# Fitting a nanobody to an Alkalicoccobacillus N-acetyltransferase

A tryptophan on a helix is the most distinctive residue of this site on an N-acetyltransferase from Alkalicoccobacillus. Its broad aromatic ring shares the surface with an asparagine, a glutamate and the target's N-terminal strand.

Target sequence: MIRPALRTDMDALVSIWLTASFKAHDFIAESYWREQQSAMRDVYLPQAHTLVLWNAGEICGFVSLMDHQIAALFVEQEQQGKGYGKQLLRWVQNEYSYLSLQVYTKNERAIQFYKQSGFHIVSEQTDAATGEREYVMEWKKAAE

Starting nanobody: EVQLVESGGGLVQAGGSLRLSCVASGIIDRRGLRAWYRQPPGNERDWVATIGRRRTNYADSVKGRFTVSRDNAKNTLYLQMNSLEPEDTATYYCWDFRNNIWGQGTLVTVSS

Modelled complex:
Amino acid sequence: MIRPALRTDMDALVSIWLTASFKAHDFIAESYWREQQSAMRDVYLPQAHTLVLWNAGEICGFVSLMDHQIAALFVEQEQQGKGYGKQLLRWVQNEYSYLSLQVYTKNERAIQFYKQSGFHIVSEQTDAATGEREYVMEWKKAAE
Amino acid sequence: EVQLVESGGGLVQAGGSLRLSCVASGIIDRRGLRAWYRQPPGNERDWVATIGRRRTNYADSVKGRFTVSRDNAKNTLYLQMNSLEPEDTATYYCWDFRNNIWGQGTLVTVSS
Repeated sequence: MIRPALRTDMDALVSIWLTASFKAHDFIAESYWREQQSAMRDVYLPQAHTLVLWNAGEICGFVSLMDHQIAALFVEQEQQGKGYGKQLLRWVQNEYSYLSLQVYTKNERAIQFYKQSGFHIVSEQTDAATGEREYVMEWKKAAE
Repeated sequence: EVQLVESGGGLVQAGGSLRLSCVASGIIDRRGLRAWYRQPPGNERDWVATIGRRRTNYADSVKGRFTVSRDNAKNTLYLQMNSLEPEDTATYYCWDFRNNIWGQGTLVTVSS
């Protein structure tokens, strides 16, 4: 089930983000993600609008937005492959008429996931923090 | 300016019922994702229920006793609370996801 994030969720959300980033972004050193951990918990997550997927007493995934930008979309590693990412994204797409995001070009699985969800690539850039190439992707809601 | 105002709280005996309202003012998506929370005295704010366009979710502690609904024409969210218990004593808040705003809350006290 989908609910808004609680302040008591922050440690769990950071843990999901960290372990998912290690796997999905294995072309970036783990030390980079560990160095970002306190900023994620104390700066980024508190400023974001976050929905949590809750099942059987556990947080299975979350999606965080800053304005119209999807800043994070992560599913707990052992919960992947169950359609939870698509569920979270659909809830967000119901609330916005336009969304954007960045995804590393090497993260082929994420690129295909967003394409299948109606996003398209509009530009390519370098992430200054990591030196890695990333796509900017957009989605627009069909007129109601 | 978007604002949320809760009302309908009060003192009720255990086993009783109460209906809370949350009236939204300003430009707001009337079908948007909203939630009810509660804050028991001396405790942190706790999740009660979420209402989206197609689905409604409840915390396990209130399933079967509480019902969330809305009247889109009045831009009003409701929480029907039945079979109230002393543990339901709290200030109840509504929340709007898109605007990330809270109401000021309405106090519910359940006496034994």

That tryptophan is target Trp91. Numbering runs sequentially along each chain and follows no antibody scheme. The structures and binding effects described here are plausible, but all were computed rather than measured. Each variant was made from, and compared with, the best design so far, called the incumbent. The first incumbent was the starting nanobody, which the model could not place reliably on the target.

## 1. N57A

N57A, in CDR2, made the modelled interaction weaker. Alanine removed a polar amide, but neither version had a dependable pose, so contacts could not explain the loss. The starting design stayed.

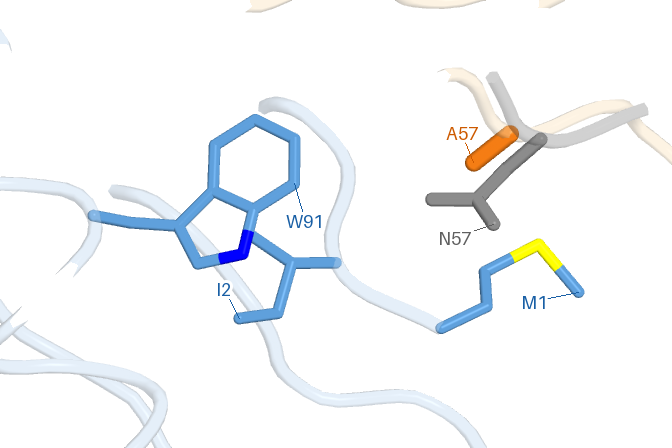
N57A near target Met1, Ile2 and Trp91, with the old side chain gray, the new one orange and target residues blue. These views use one predicted model apiece and draw its polar contacts as dashes; the discussion ignores those that don't recur across predictions.

## 2. L33Y+F97Q

With L33Y in CDR1 and F97Q in CDR3, the nanobody was less likely to bind, by the model. Two hydrophobic side chains became more polar, but the placement remained uncertain and neither could be blamed alone. Both substitutions were dropped.

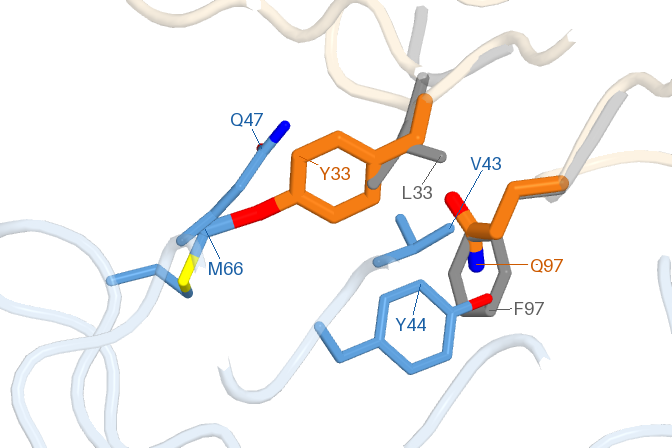
L33Y+F97Q, with the old binder laid onto the new pose, near target Val43, Tyr44, Gln47 and Met66.

## 3. R53K+N57S

The CDR2 pair R53K+N57S strengthened the modelled interaction and became the incumbent. A credible pose now emerged. Binder Lys53 hydrogen-bonded to the backbone of target Asn94, despite lying near the like charge of target Lys141. Binder Ser57 rested against target Met1 and hydrogen-bonded to the backbone of Ile2.

A small hydroxyl may suit this strand, offering a bond that alanine's side chain cannot, although the two substitutions were not separated.

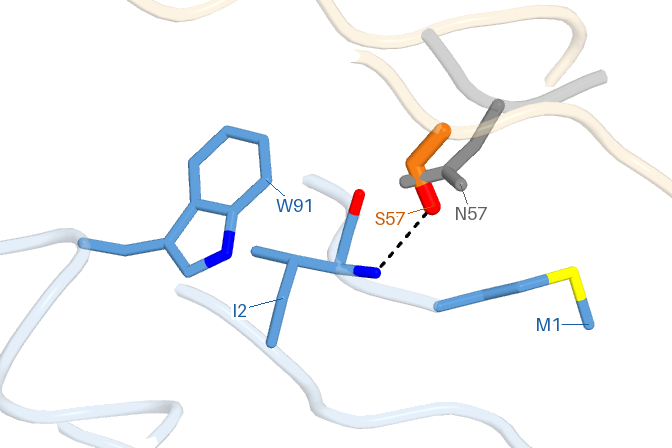
N57S beside target Met1, Ile2 and Trp91.

## 4. Y58E

Y58E, in CDR2, left the modelled interaction essentially unchanged. Tyrosine and glutamate each only grazed target Met1, which probably explains why such different chemistry mattered so little. The incumbent kept Tyr58.

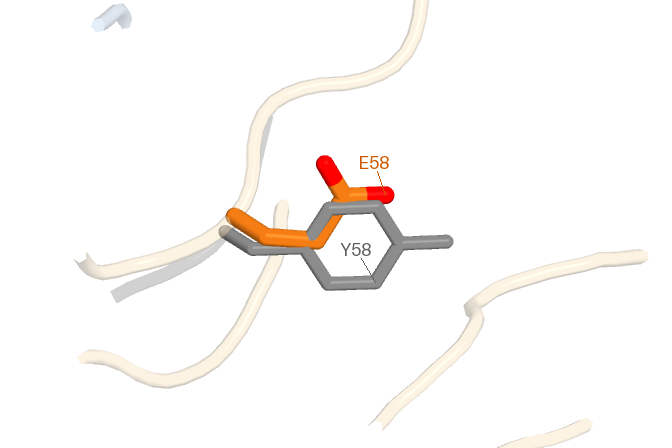
Y58E, with no target residue close enough to draw.

## 5. L33Y+I51L

Combining L33Y in CDR1 with I51L in CDR2 made the modelled interaction far weaker. In the incumbent, binder Leu33 nestled against target Leu51, Trp91 and Glu95, and its backbone hydrogen-bonded to Glu95. Binder Ile51 only brushed Trp91.

The variant lost its reliable pose and was discarded. Tyrosine may have been too bulky for leucine's niche, but L33Y was never tested alone.

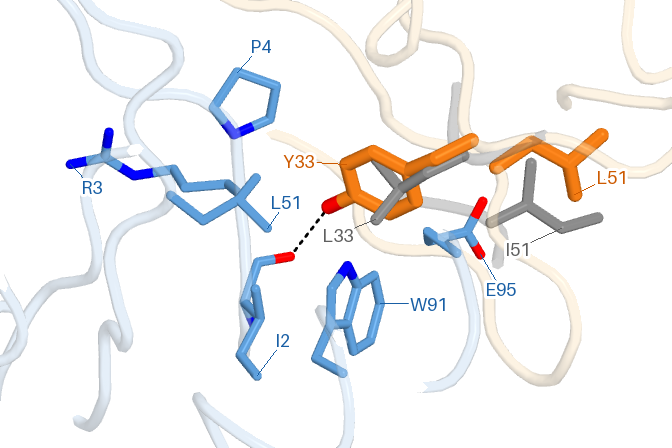
L33Y+I51L among target Ile2, Arg3, Pro4, Leu51, Trp91 and Glu95.

## 6. G52S

After G52S in CDR2, the model found binding far less likely. Binder Gly52 had lain at the edge of contact with target Trp91 and Glu95, and with serine no convincing placement remained. In this version of the loop, a side chain may have been hard to accommodate. Glycine stayed.

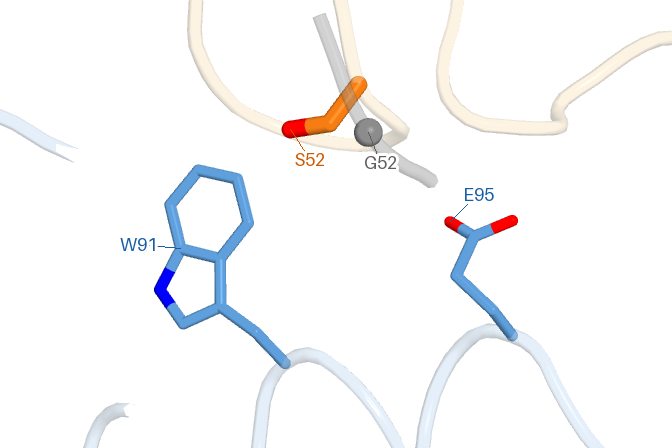
G52S next to target Trp91 and Glu95.

## 7. F97L

The modelled interaction became far weaker with F97L in CDR3. Binder Phe97 had pressed against target His49, Leu51 and Tyr96, with a backbone hydrogen bond to His49. Leucine left the pose uncertain and was rejected. Since it is also hydrophobic, the ring's size and flat shape probably mattered.

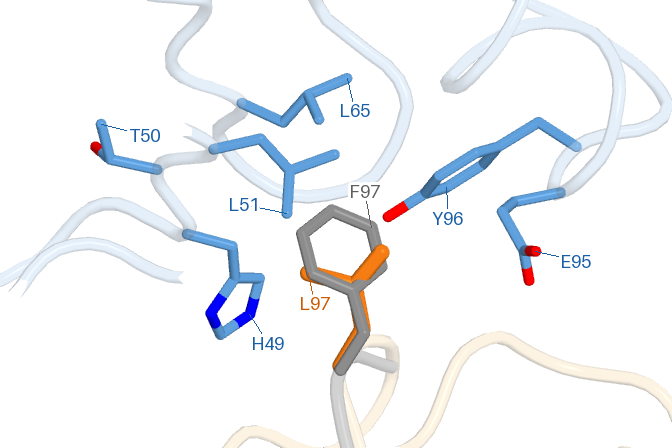
F97L among target His49, Thr50, Leu51, Leu65, Glu95 and Tyr96.

## 8. I51M

I51M, in CDR2, made the nanobody more likely to bind, by the model, and was carried forward. Binder Ile51 had scarcely reached target Trp91, and Met51 made no lasting target contact.

The gains appeared nearby. Binder Lys53 now lay against target Glu95 and formed a backbone hydrogen bond to it, while binder Arg54 met target Asn94. Flexible, unbranched methionine may have helped indirectly by letting the loop settle differently.

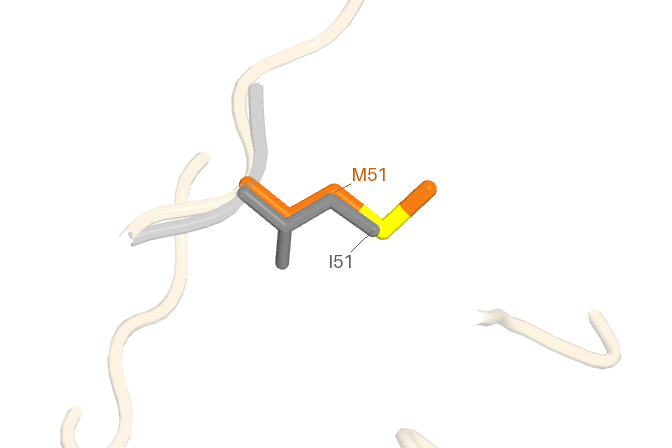
I51M, with no target residue near enough to show.

## 9. G52S

On the Met51 incumbent, G52S made the modelled interaction far weaker. Glycine's faint contacts with target Trp91 and Glu95 again gave way to an unresolved pose. Changing the neighbouring residue had apparently not been enough to accommodate serine, and the incumbent stood.

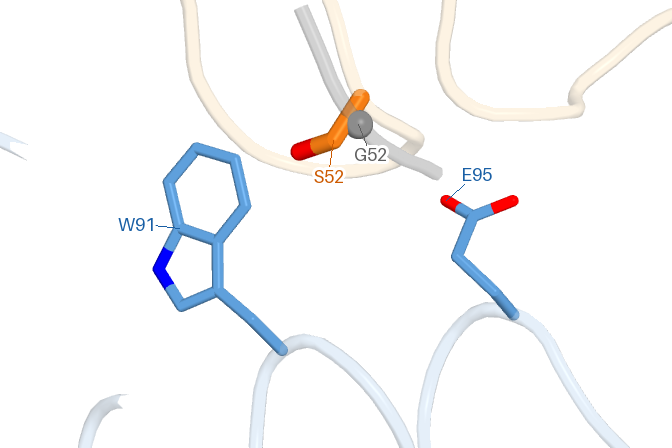
G52S beside target Trp91 and Glu95.

## 10. R55V

By the model, R55V in CDR2 left the nanobody far less likely to bind. Binder Arg55 had leaned on target Trp91 while sitting near the positive charge of target Arg90. Valine removed that potential repulsion, yet the pose became unreliable. Arginine's long side chain may have provided useful packing in this background, and it was retained.

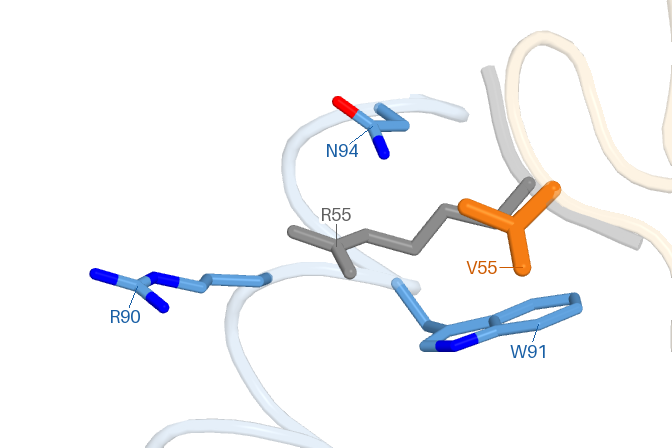
R55V near target Arg90, Trp91 and Asn94.

## 11. G52S+Y58E

Together, the CDR2 substitutions G52S+Y58E greatly weakened the modelled interaction. This time the contacts could be read. Binder Ser52 sat against target Trp91 and hydrogen-bonded to Asn94, while binder Glu58, like tyrosine, hardly reached target Met1.

However, binder Lys53 lost its packing and backbone hydrogen bond with target Glu95. The local gain may have come at a neighbour's expense, and the pair was not kept.

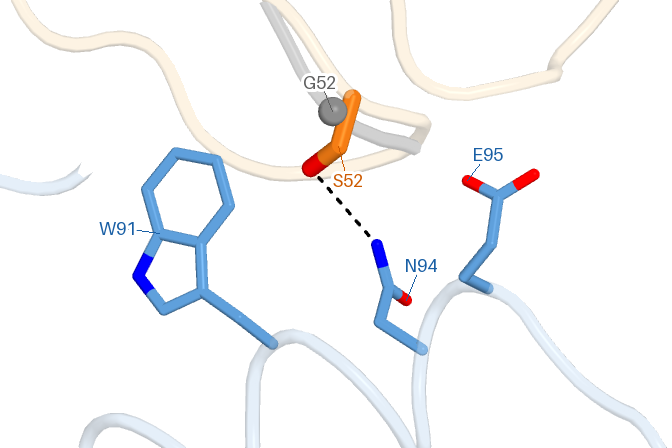
G52S with target Trp91, Asn94 and Glu95.

## 12. T50Y+S57V+R98F

T50Y+S57V+R98F, spanning CDR2 and CDR3, made predicted binding far less likely. Binder Thr50 and Ser57 had each hydrogen-bonded to the backbone of target Ile2 while touching Trp91. Binder Arg98 had bonded to target His49 and the backbone of Glu95, and lain against Tyr96.

The variant had no trustworthy placement and was dropped. Valine and phenylalanine side chains cannot form those hydrogen bonds, and tyrosine holds its hydroxyl much farther out than threonine, so any of the three could have contributed.

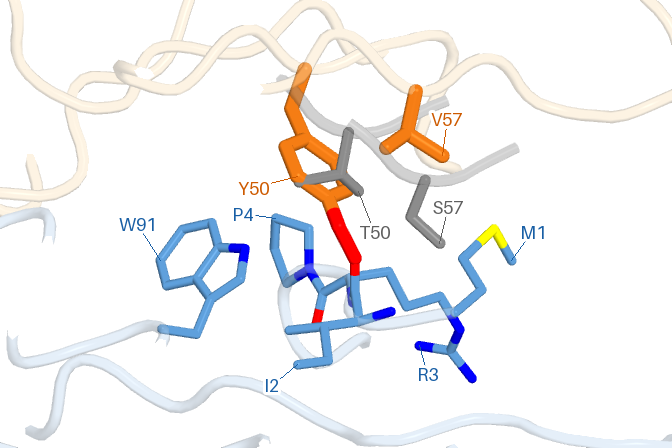
T50Y+S57V near target Met1, Ile2, Arg3, Pro4 and Trp91.

## 13. R55V+Y58E+N100A

With R55V+Y58E in CDR2 and N100A in CDR3, the modelled interaction became far stronger, giving a new incumbent. Binder Val55 kept contact with target Trp91 without putting a like charge beside Arg90. Binder Glu58 remained peripheral, and Ala100 gave up asparagine's faint contacts with target Ala48 and His49.

Elsewhere, binder Phe97 gained target Pro4 and binder Lys53 settled against target Asn94, although binder Asp29 approached the like charge of target Glu95. The binder also lost Leu33's packing and Lys53's backbone bond with that glutamate, along with Arg54's contact with Asn94.

These mixed changes did not readily explain so large a gain. R55V alone had been harmful, Y58E alone had been neutral, and N100A was never isolated, so the credit belonged to the combination.

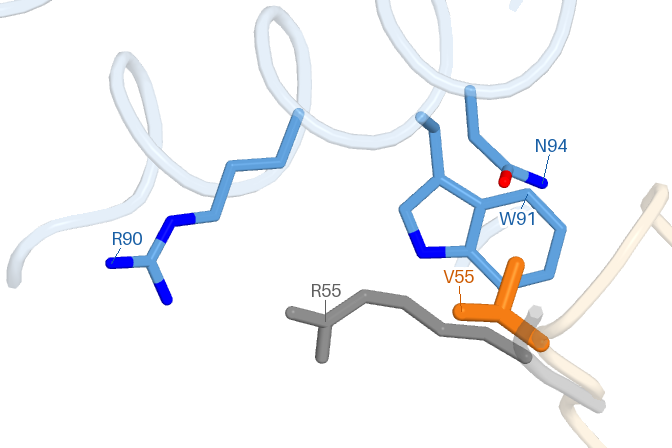
R55V beside target Arg90, Trp91 and Asn94.

## 14. G52S

Added to this incumbent, G52S strengthened the modelled interaction and was kept. Where glycine had only skimmed target Trp91 and Asn94, binder Ser52 fitted against Trp91 and hydrogen-bonded to Asn94 and Glu95, with a backbone bond to Asn94 as well. Binder Leu33 regained its packing with target Glu95. Binder Lys53 bonded to the backbone of target Asn94, though it again neared Lys141.

This design differed from variant 11 only by R55V+N100A. One or both may have let the loop present serine productively.

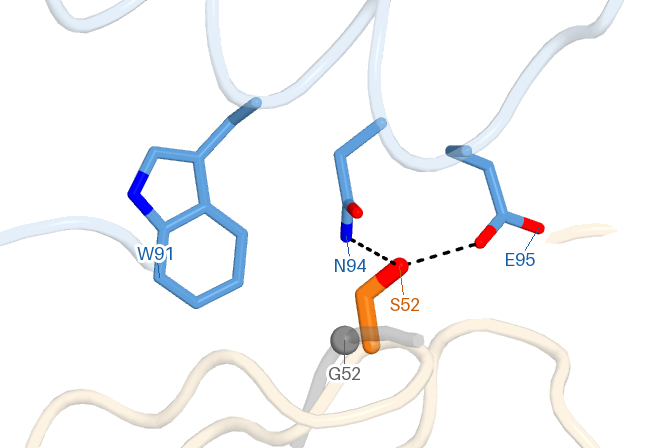
G52S among target Trp91, Asn94 and Glu95.

## 15. R31L+T50S

R31L in CDR1 with T50S in CDR2 made the nanobody far less likely to bind, by the model. Binder Arg31 had made only glancing contact with target Glu95 and Glu144, whereas binder Thr50 linked the backbone of target Ile2 with Trp91.

The pose became uncertain and the incumbent stayed. Serine keeps threonine's hydroxyl but lacks its methyl group, so lost packing was a plausible cause, though R31L could not be excluded.

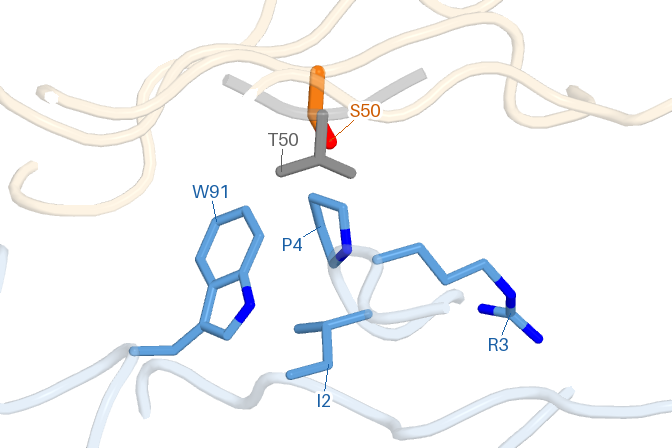
T50S near target Ile2, Arg3, Pro4 and Trp91.

## What this target wants from a binder

Variant 14 was the best design, with a far stronger modelled interaction than the start and a confidently predicted interface. It carried I51M+G52S+R53K+R55V+N57S+Y58E+N100A.

Final nanobody: EVQLVESGGGLVQAGGSLRLSCVASGIIDRRGLRAWYRQPPGNERDWVATMSKRVTSEADSVKGRFTVSRDNAKNTLYLQMNSLEPEDTATYYCWDFRNAIWGQGTLVTVSS

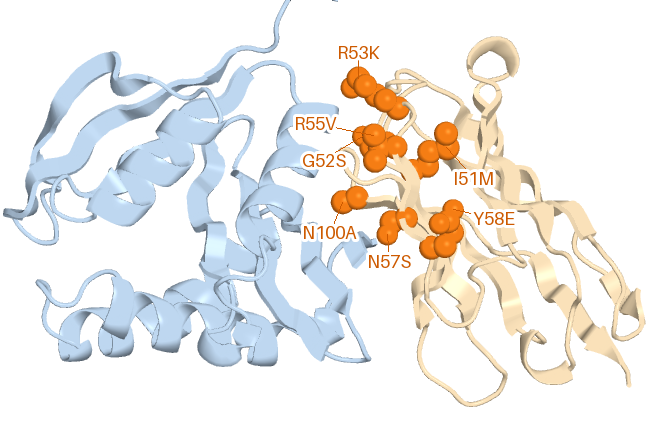
The final complex, with the target pale blue, the binder pale orange and side chains that differ from the start as orange spheres.

The predictions favored compact side chains around target Trp91. Binder Thr50 and Ser57 supplied hydroxyls to the backbone of target Ile2, binder Ser52 bonded to target Asn94 and Glu95, and binder Leu33 and Val55 provided hydrophobic packing. Alongside them, binder Lys53 engaged target Asn94.

In CDR3, they favored aromatic Phe97 against target Pro4, His49, Thr50 and Leu51, and positively charged Arg98, which formed a salt bridge with target Glu95. Further binder aromatics (Tyr37, Trp47, Trp95 and Trp102) covered the target's N-terminal stretch.

The predictions argued against replacing the binder's Phe97 with leucine. Less directly, they disfavored tyrosine at binder position 33, replacement of Thr50, and nonpolar residues at 57 or 98. Ser52 and Val55 were favored only in designs that also held Glu58 and Ala100, with serine succeeding only alongside valine, so these substitutions are best carried as a set.